Student: How does a binder grip a site where oily and aromatic side chains lie among charged ones, when covering a charge means stripping away its water? The target is a DUF86 domain-containing protein from Bacteroidales: MREEIRNVGRLEHMLQAINVLLEYRDKYSETDIKNDPILFFGFAKHIEIIGEAAYKLTLEYKAQHKEAPWAPIEKMRHILVHGYYKIDKDSVMQVLKEDIEPLKPIIQKLFDEELEKHKDEI

The starting design is a 65-residue minibinder: MEELEEIKKEFKKLQKDIDKFLKKVKESKKKGELDPKEEEFYLGVFEWLKEVLKHLVEKYKKALQ

Predicted starting complex, target first:
Amino acid sequence: MREEIRNVGRLEHMLQAINVLLEYRDKYSETDIKNDPILFFGFAKHIEIIGEAAYKLTLEYKAQHKEAPWAPIEKMRHILVHGYYKIDKDSVMQVLKEDIEPLKPIIQKLFDEELEKHKDEI
Amino acid sequence: MEELEEIKKEFKKLQKDIDKFLKKVKESKKKGELDPKEEEFYLGVFEWLKEVLKHLVEKYKKALQ
Repeated sequence: MREEIRNVGRLEHMLQAINVLLEYRDKYSETDIKNDPILFFGFAKHIEIIGEAAYKLTLEYKAQHKEAPWAPIEKMRHILVHGYYKIDKDSVMQVLKEDIEPLKPIIQKLFDEELEKHKDEI
Repeated sequence: MEELEEIKKEFKKLQKDIDKFLKKVKESKKKGELDPKEEEFYLGVFEWLKEVLKHLVEKYKKALQ
């Protein structure tokens, strides 16, 4: 599979995780998310998925699309830096409250454009 | 062998979290509340728990060296 086509899937994974996070954030209070380990793990994992997918985008693609804040997005991988049971809950809540929603229009547009560019190969 | 005791405590915590996860999924399925986005959310939790288990296995292997 050509590497450029894999960027379409990576953008799709980012968008899917963004949408899951926004829907689930609105279902639960901050207290619920911080105090229910299963809810917290779900939010933490989807944040990490966004960062991982962005990390895996080709360097050429990211250089061509500086409208997205790639470095901050890739840092979302780092929520696991201290271990799976040592995740900073306040940092996760900050990301959920402030960082996810602004990404949606940016990543949606990039995904739509990349999908159209490669539609005959998918 | 303090390292093995720590690993044992972490396995017990993981076991409790897996039990909580399975209970929560079973309850959601029983209520008919597993739509595609809720299913995707719980798949993320499952992947997270798998990664914790892989991490503990690696710690155990290193403790035996």

Tutor: It approaches the site with two helices. All the structures and binding outcomes here are computational estimates, and none has been measured.

Student: Does Lys13→Val in the binder compromise binding relative to the start?

Tutor: No, it is predicted to match it. Either side chain rests against the target's Tyr85 from helix 1, so the charge seems dispensable. The start remains our working design, which changes only when a variant does better.

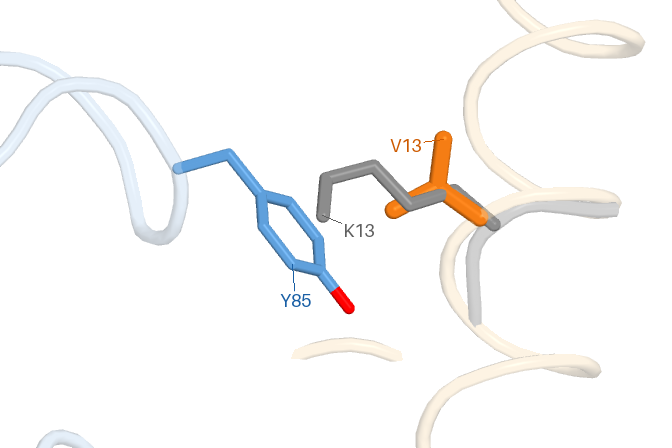
Lys13→Val beside target Tyr85, with the old side chain gray, the new one orange and the target blue. These views use one predicted model apiece and draw its polar contacts as dashes; the text follows the consensus of the predictions, so the two can differ.

Student: Does Glu40→Asn reduce affinity?

Tutor: No, predicted affinity seems steady. This helix 2 position still touches target Val20 but loses a backbone hydrogen bond with target His46, apparently at little cost. Glu40 stays.

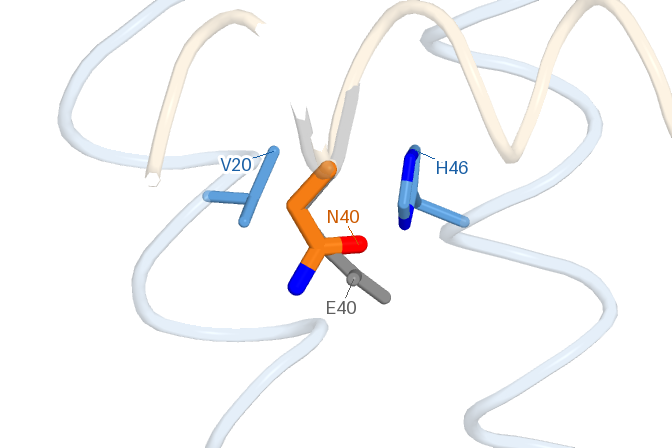
Glu40→Asn with target Val20 and His46.

Student: Is the binder improved by Lys37→Val?

Tutor: It appears so in the model. Lysine, on helix 2, forms a salt bridge with target Glu23. Valine gives that up but nestles against the target's Val20, Glu23 and Tyr24. Covering nonpolar surface is probably worth more here than an ion pair competing with water. Val37 joins the working design.

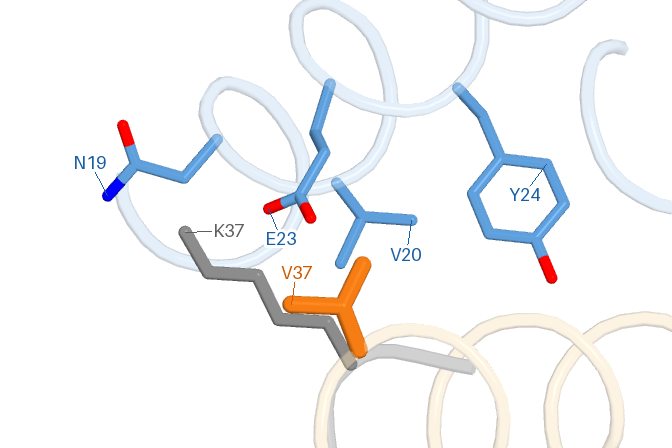
Lys37→Val with target Val20, Glu23 and Tyr24.

Student: Estimate whether Asp17→Asn with Glu51→Pro improves, impairs or maintains binding.

Tutor: It likely impairs it severely, and no reliable bound arrangement is predicted. Asp17, on helix 1, normally touches target Phe41 and hydrogen-bonds to target Tyr85, while Glu51 pairs with target Lys45 and touches target Tyr84. Proline could disrupt helix 2 and asparagine could alter the hydrogen bond, but the blame cannot be divided. Neither is kept.

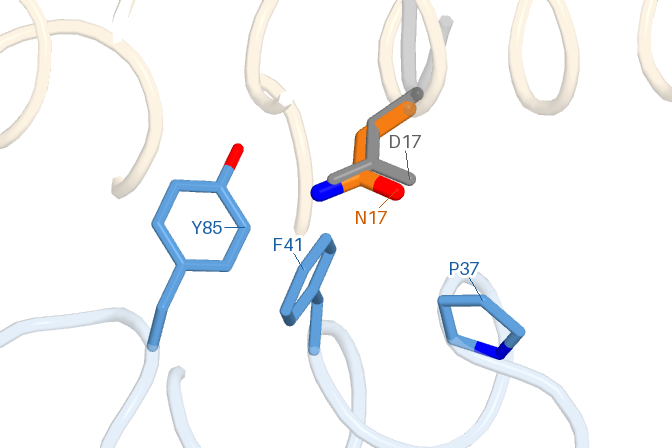
Asp17→Asn laid onto the earlier design's pose, near target Phe41 and Tyr85.

Student: Is Lys20→Met better, worse or the same as the working design?

Tutor: Better, by prediction. From helix 1, lysine reaches only target Ile38, whereas methionine also covers target Pro37. A flexible, uncharged chain plausibly suits these nonpolar neighbors. Met20 is carried forward.

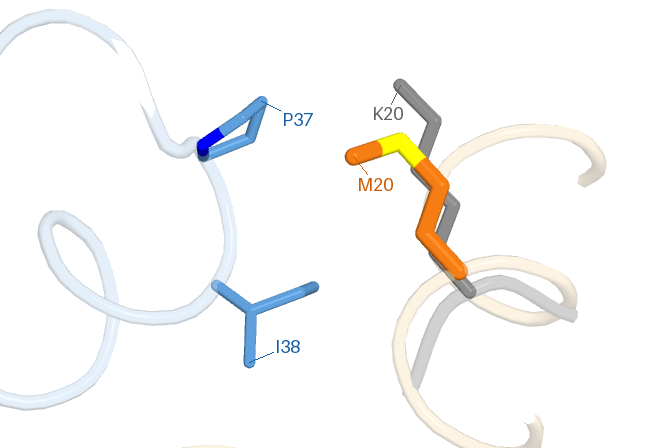
Lys20→Met with target Pro37 and Ile38.

Student: Tell me what Phe21→Asp does to affinity.

Tutor: It lowers predicted affinity sharply, leaving the binder's placement uncertain. The helix 1 phenylalanine lies against target Ile38. Aspartate removes that ring and probably puts a charge where it is poorly hydrated. Phe21 stays.

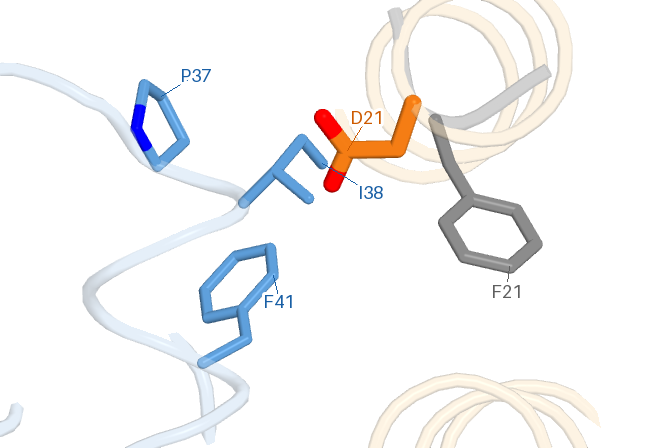
Phe21→Asp laid onto the earlier pose, near target Pro37, Ile38 and Phe41.

Student: Does Glu40→Phe with Val45→Thr compromise binding?

Tutor: Yes, modelled binding suffers. Phe40 keeps target Val20 and adds the target's Gln16 and His46. Val45, on helix 2, touches the target's Ile38 and Phe41; threonine loses the latter and hydrogen-bonds to the backbone of target Ile38 and Gly42. A hydroxyl may suit this oily patch poorly despite those bonds, though either mutation could be responsible. Both are dropped.

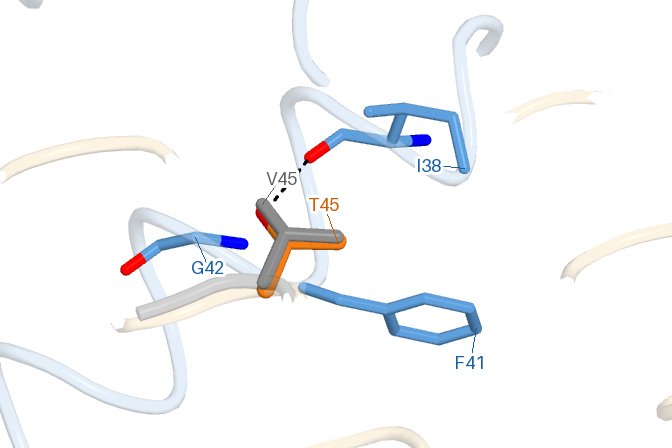
Val45→Thr with target Ile38, Phe41 and Gly42.

Student: Does Val45→Glu reduce affinity?

Tutor: Yes, computed affinity seems to fall steeply, with no dependable complex. Where valine fits against the target's Ile38 and Phe41, glutamate would presumably bury a longer, charged chain without a partner. Val45 remains.

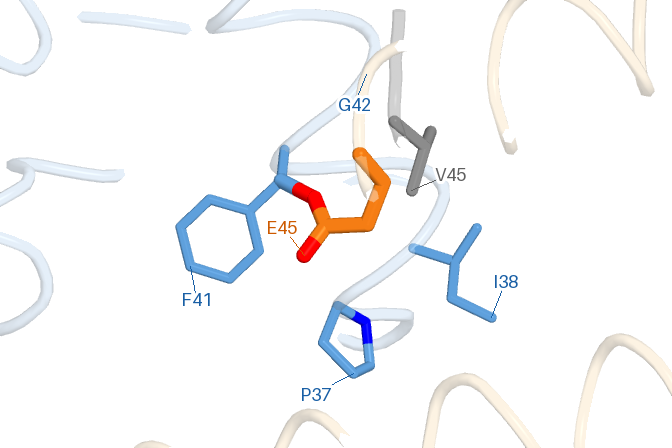
Val45→Glu with target Pro37, Ile38, Phe41 and Gly42.

Student: Is the binder improved by Leu49→Asp?

Tutor: It appears not; predicted binding worsens greatly, and the docking becomes unclear. Leu49, a helical turn beyond Val45, leans on the same target Phe41 ring. A short carboxylate is probably a poor cover for that hydrophobic surface, so leucine stays.

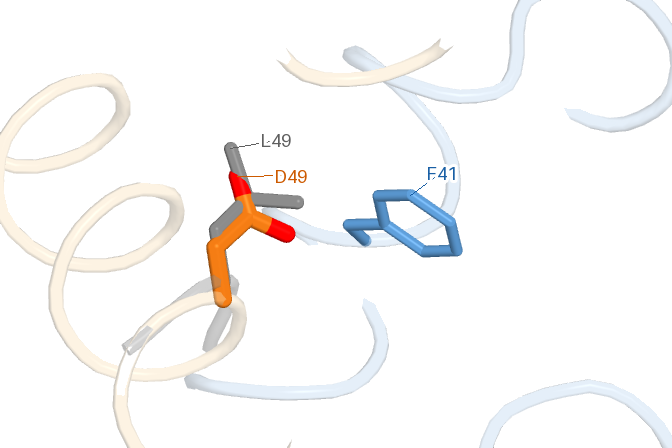
Leu49→Asp laid onto the earlier pose, beside target Phe41.

Student: Would you expect Leu14→Phe with Met20→Leu to improve, impair or maintain binding?

Tutor: I would expect them to maintain it. Position 14, on helix 1, only grazes target Tyr85 with either residue. Leu20 covers the target's Pro37 and Ile38 as methionine does, suggesting that another nonpolar chain can serve there. The working design is unchanged.

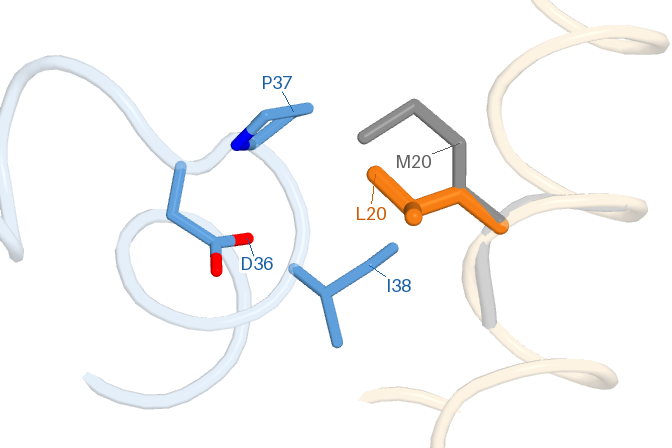
Met20→Leu with target Asp36, Pro37 and Ile38.

Student: Is the Asp17→Gly design better, worse or the same?

Tutor: Far worse in the prediction, which settles on no trustworthy complex. Glycine removes the side chain that meets the target's Phe41 and Tyr85, and it also tends to loosen helices. Lost packing, the lost hydrogen bond or a weaker helix could each contribute. Asp17 is retained.

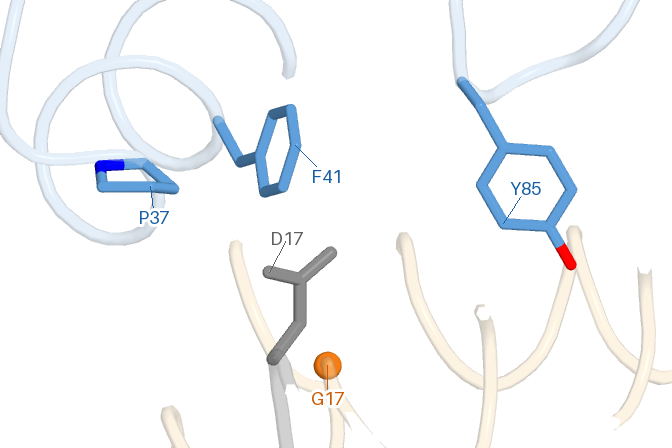
Asp17→Gly with target Pro37, Phe41 and Tyr85.

Student: What do Lys13→Trp and Phe21→Arg together do to affinity?

Tutor: They lower expected affinity drastically, with no convincing fit. Tryptophan adds bulk near target Tyr85, and arginine brings charge toward target Ile38. The aspartate result makes me suspect that position 21 dislikes either charge, but tryptophan may share the blame. Neither is adopted.

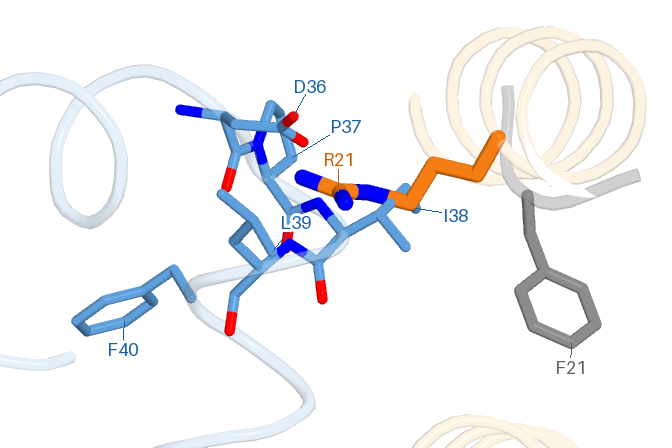
Phe21→Arg laid onto the earlier pose, near target Asp36, Pro37 and Ile38.

Student: Does Val37→Lys compromise binding relative to the working design?

Tutor: Yes, it is predicted to. The salt bridge to target Glu23 returns, but this position lets go of the target's Val20 and Tyr24. The reversal supports the idea that nonpolar packing matters more here, and Val37 stays.

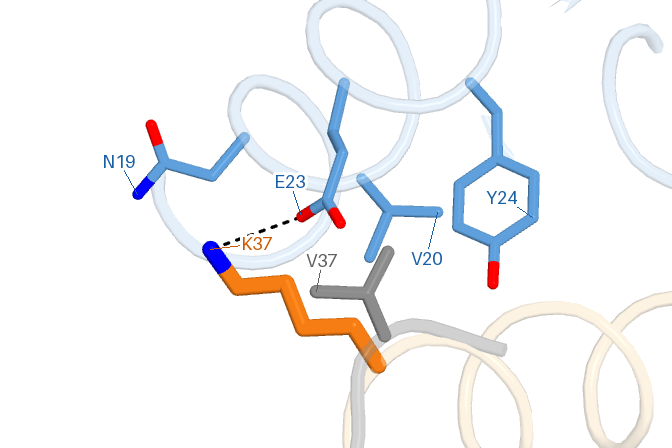
Val37→Lys with target Val20, Glu23 and Tyr24.

Student: Does Phe41→Thr, at the binder's own Phe41, reduce affinity?

Tutor: Yes, modelled affinity seems to plunge, and the binder cannot be placed reliably. This helix 2 ring sits in a pocket formed by the target's Val20, Tyr24, Leu39, Gly42 and Phe43. Small, polar threonine would probably leave much of it empty. The mutation is dropped.

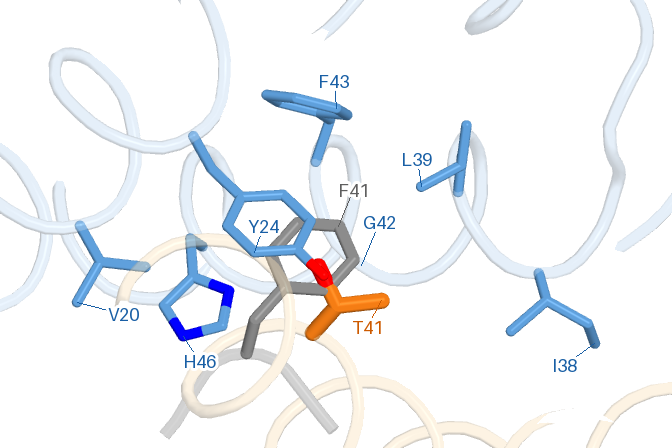
Phe41→Thr laid onto the earlier pose, among target Val20, Tyr24, Leu39, Gly42 and Phe43.

Student: Is the binder improved by Phe41→Met?

Tutor: It appears not; predicted binding worsens, though less than with threonine. Methionine reaches most of the pocket, losing target Leu39 and gaining target His46. Its flexible chain seems only a partial substitute for a flat ring, so phenylalanine remains.

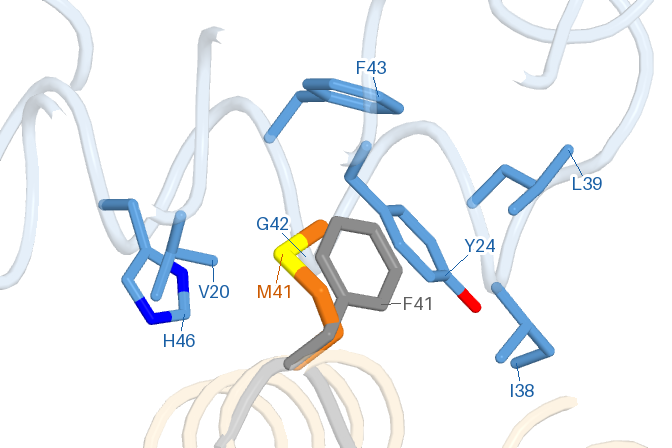
Phe41→Met among target Val20, Tyr24, Leu39, Phe43 and His46.

Student: Estimate whether Phe41→Leu improves, impairs or maintains binding.

Tutor: It likely impairs it badly, and the computed complex is too uncertain to show contacts. Leucine is hydrophobic too, so oiliness alone seems insufficient. Its shorter, branched chain may fail to follow the pocket as methionine can. Phe41 stays in the working design.

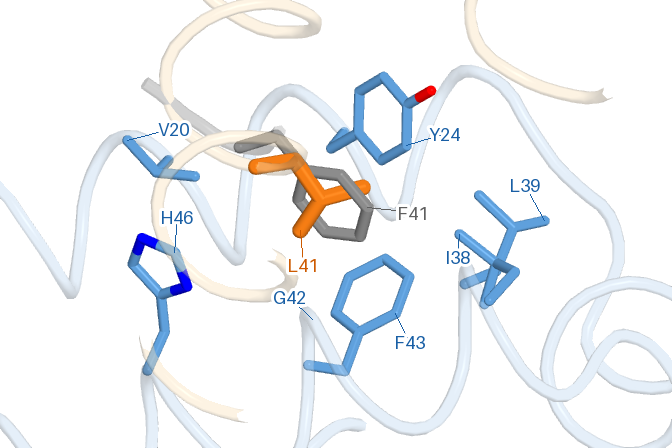
Phe41→Leu among target Val20, Tyr24, Leu39, Gly42 and Phe43.

Student: Is Asp35→Glu with Val52→Met better, worse or the same?

Tutor: Better, according to the model. Met52, on helix 2, keeps valine's contacts with the target's Tyr84 and Tyr85 and also reaches target Phe41. In the binder's loop, Asp35 just brushes target Lys27, and Glu35 has no lasting partner. Elsewhere, backbone hydrogen bonds appear between Leu14 and target Tyr85 and between Glu40 and target His46, while Glu38 leaves target Tyr24. Methionine's fit among aromatic rings is a plausible cause, but neither mutation is tested alone. Both are carried forward.

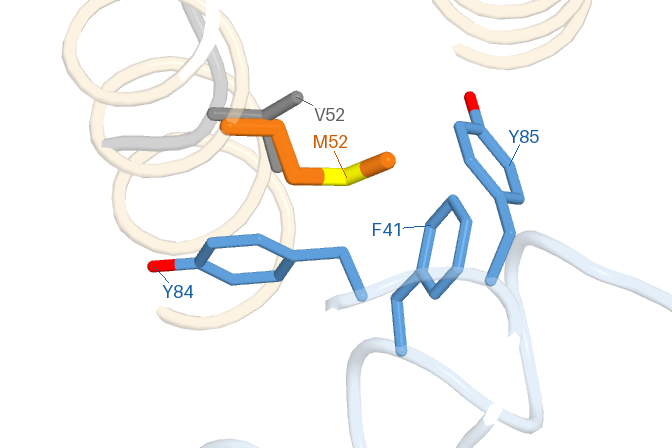
Val52→Met with target Phe41, Tyr84 and Tyr85.

Student: Tell me what Ser28→Thr with Met52→Ile does to affinity.

Tutor: It leaves predicted affinity about unchanged. Position 28, on helix 1, makes no consistent target contact either way. Ile52 holds both target tyrosines but loses target Phe41, which cautions against crediting that contact for the previous gain. The binder's Glu51 loses both its salt bridge to target Lys45 and its unfavorable closeness to target Glu48, changes that may offset each other. Neither mutation is kept.

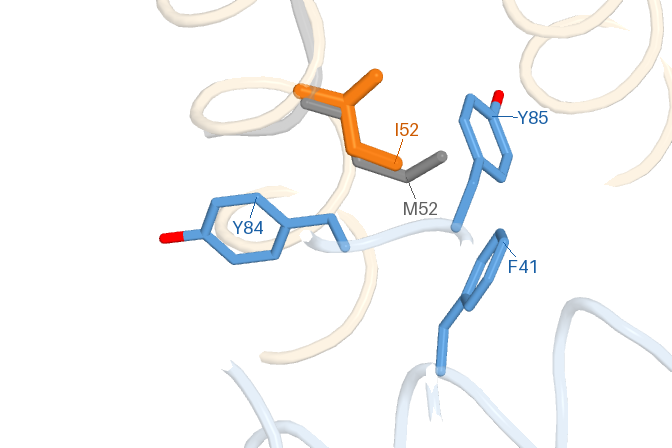
Met52→Ile with target Phe41, Tyr84 and Tyr85.

Student: Which design comes out best overall?

Tutor: The one carrying Lys20→Met, Asp35→Glu, Lys37→Val and Val52→Met. Its interface is confidently modelled, and it is predicted to bind far better than the start: MEELEEIKKEFKKLQKDIDMFLKKVKESKKKGELEPVEEEFYLGVFEWLKEMLKHLVEKYKKALQ

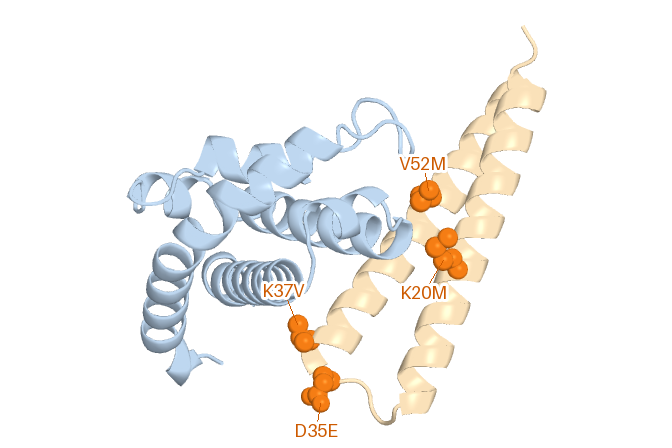
The whole final complex, with the target pale blue, the binder pale orange and the side chains that differ from the start as orange spheres.

Student: So what does this target want from a binder?

Tutor: The predictions favor a well-fitted nonpolar face. On helix 2, that means phenylalanine at 41 in the pocket between the target's Val20, Tyr24 and Phe43, with valine at 37 beside it. Val45 and Leu49 cover the target's Ile38 and Phe41, and methionine, or perhaps isoleucine, at 52 meets the target's Tyr84 and Tyr85. The binder's Trp48 also spans a broad patch, including target Phe41 and Tyr84, though no mutation tests it.

On helix 1, they favor a nonpolar chain at 20 over the target's Pro37 and Ile38, phenylalanine at 21, and Asp17 with its hydrogen bond to target Tyr85. Binder positions 13 and 40 look more tolerant. The predictions argue against charges at 21, 45 and 49, lysine at 20 or 37, and smaller substitutes for the ring at 41, and they suggest caution with glycine or proline within the helices.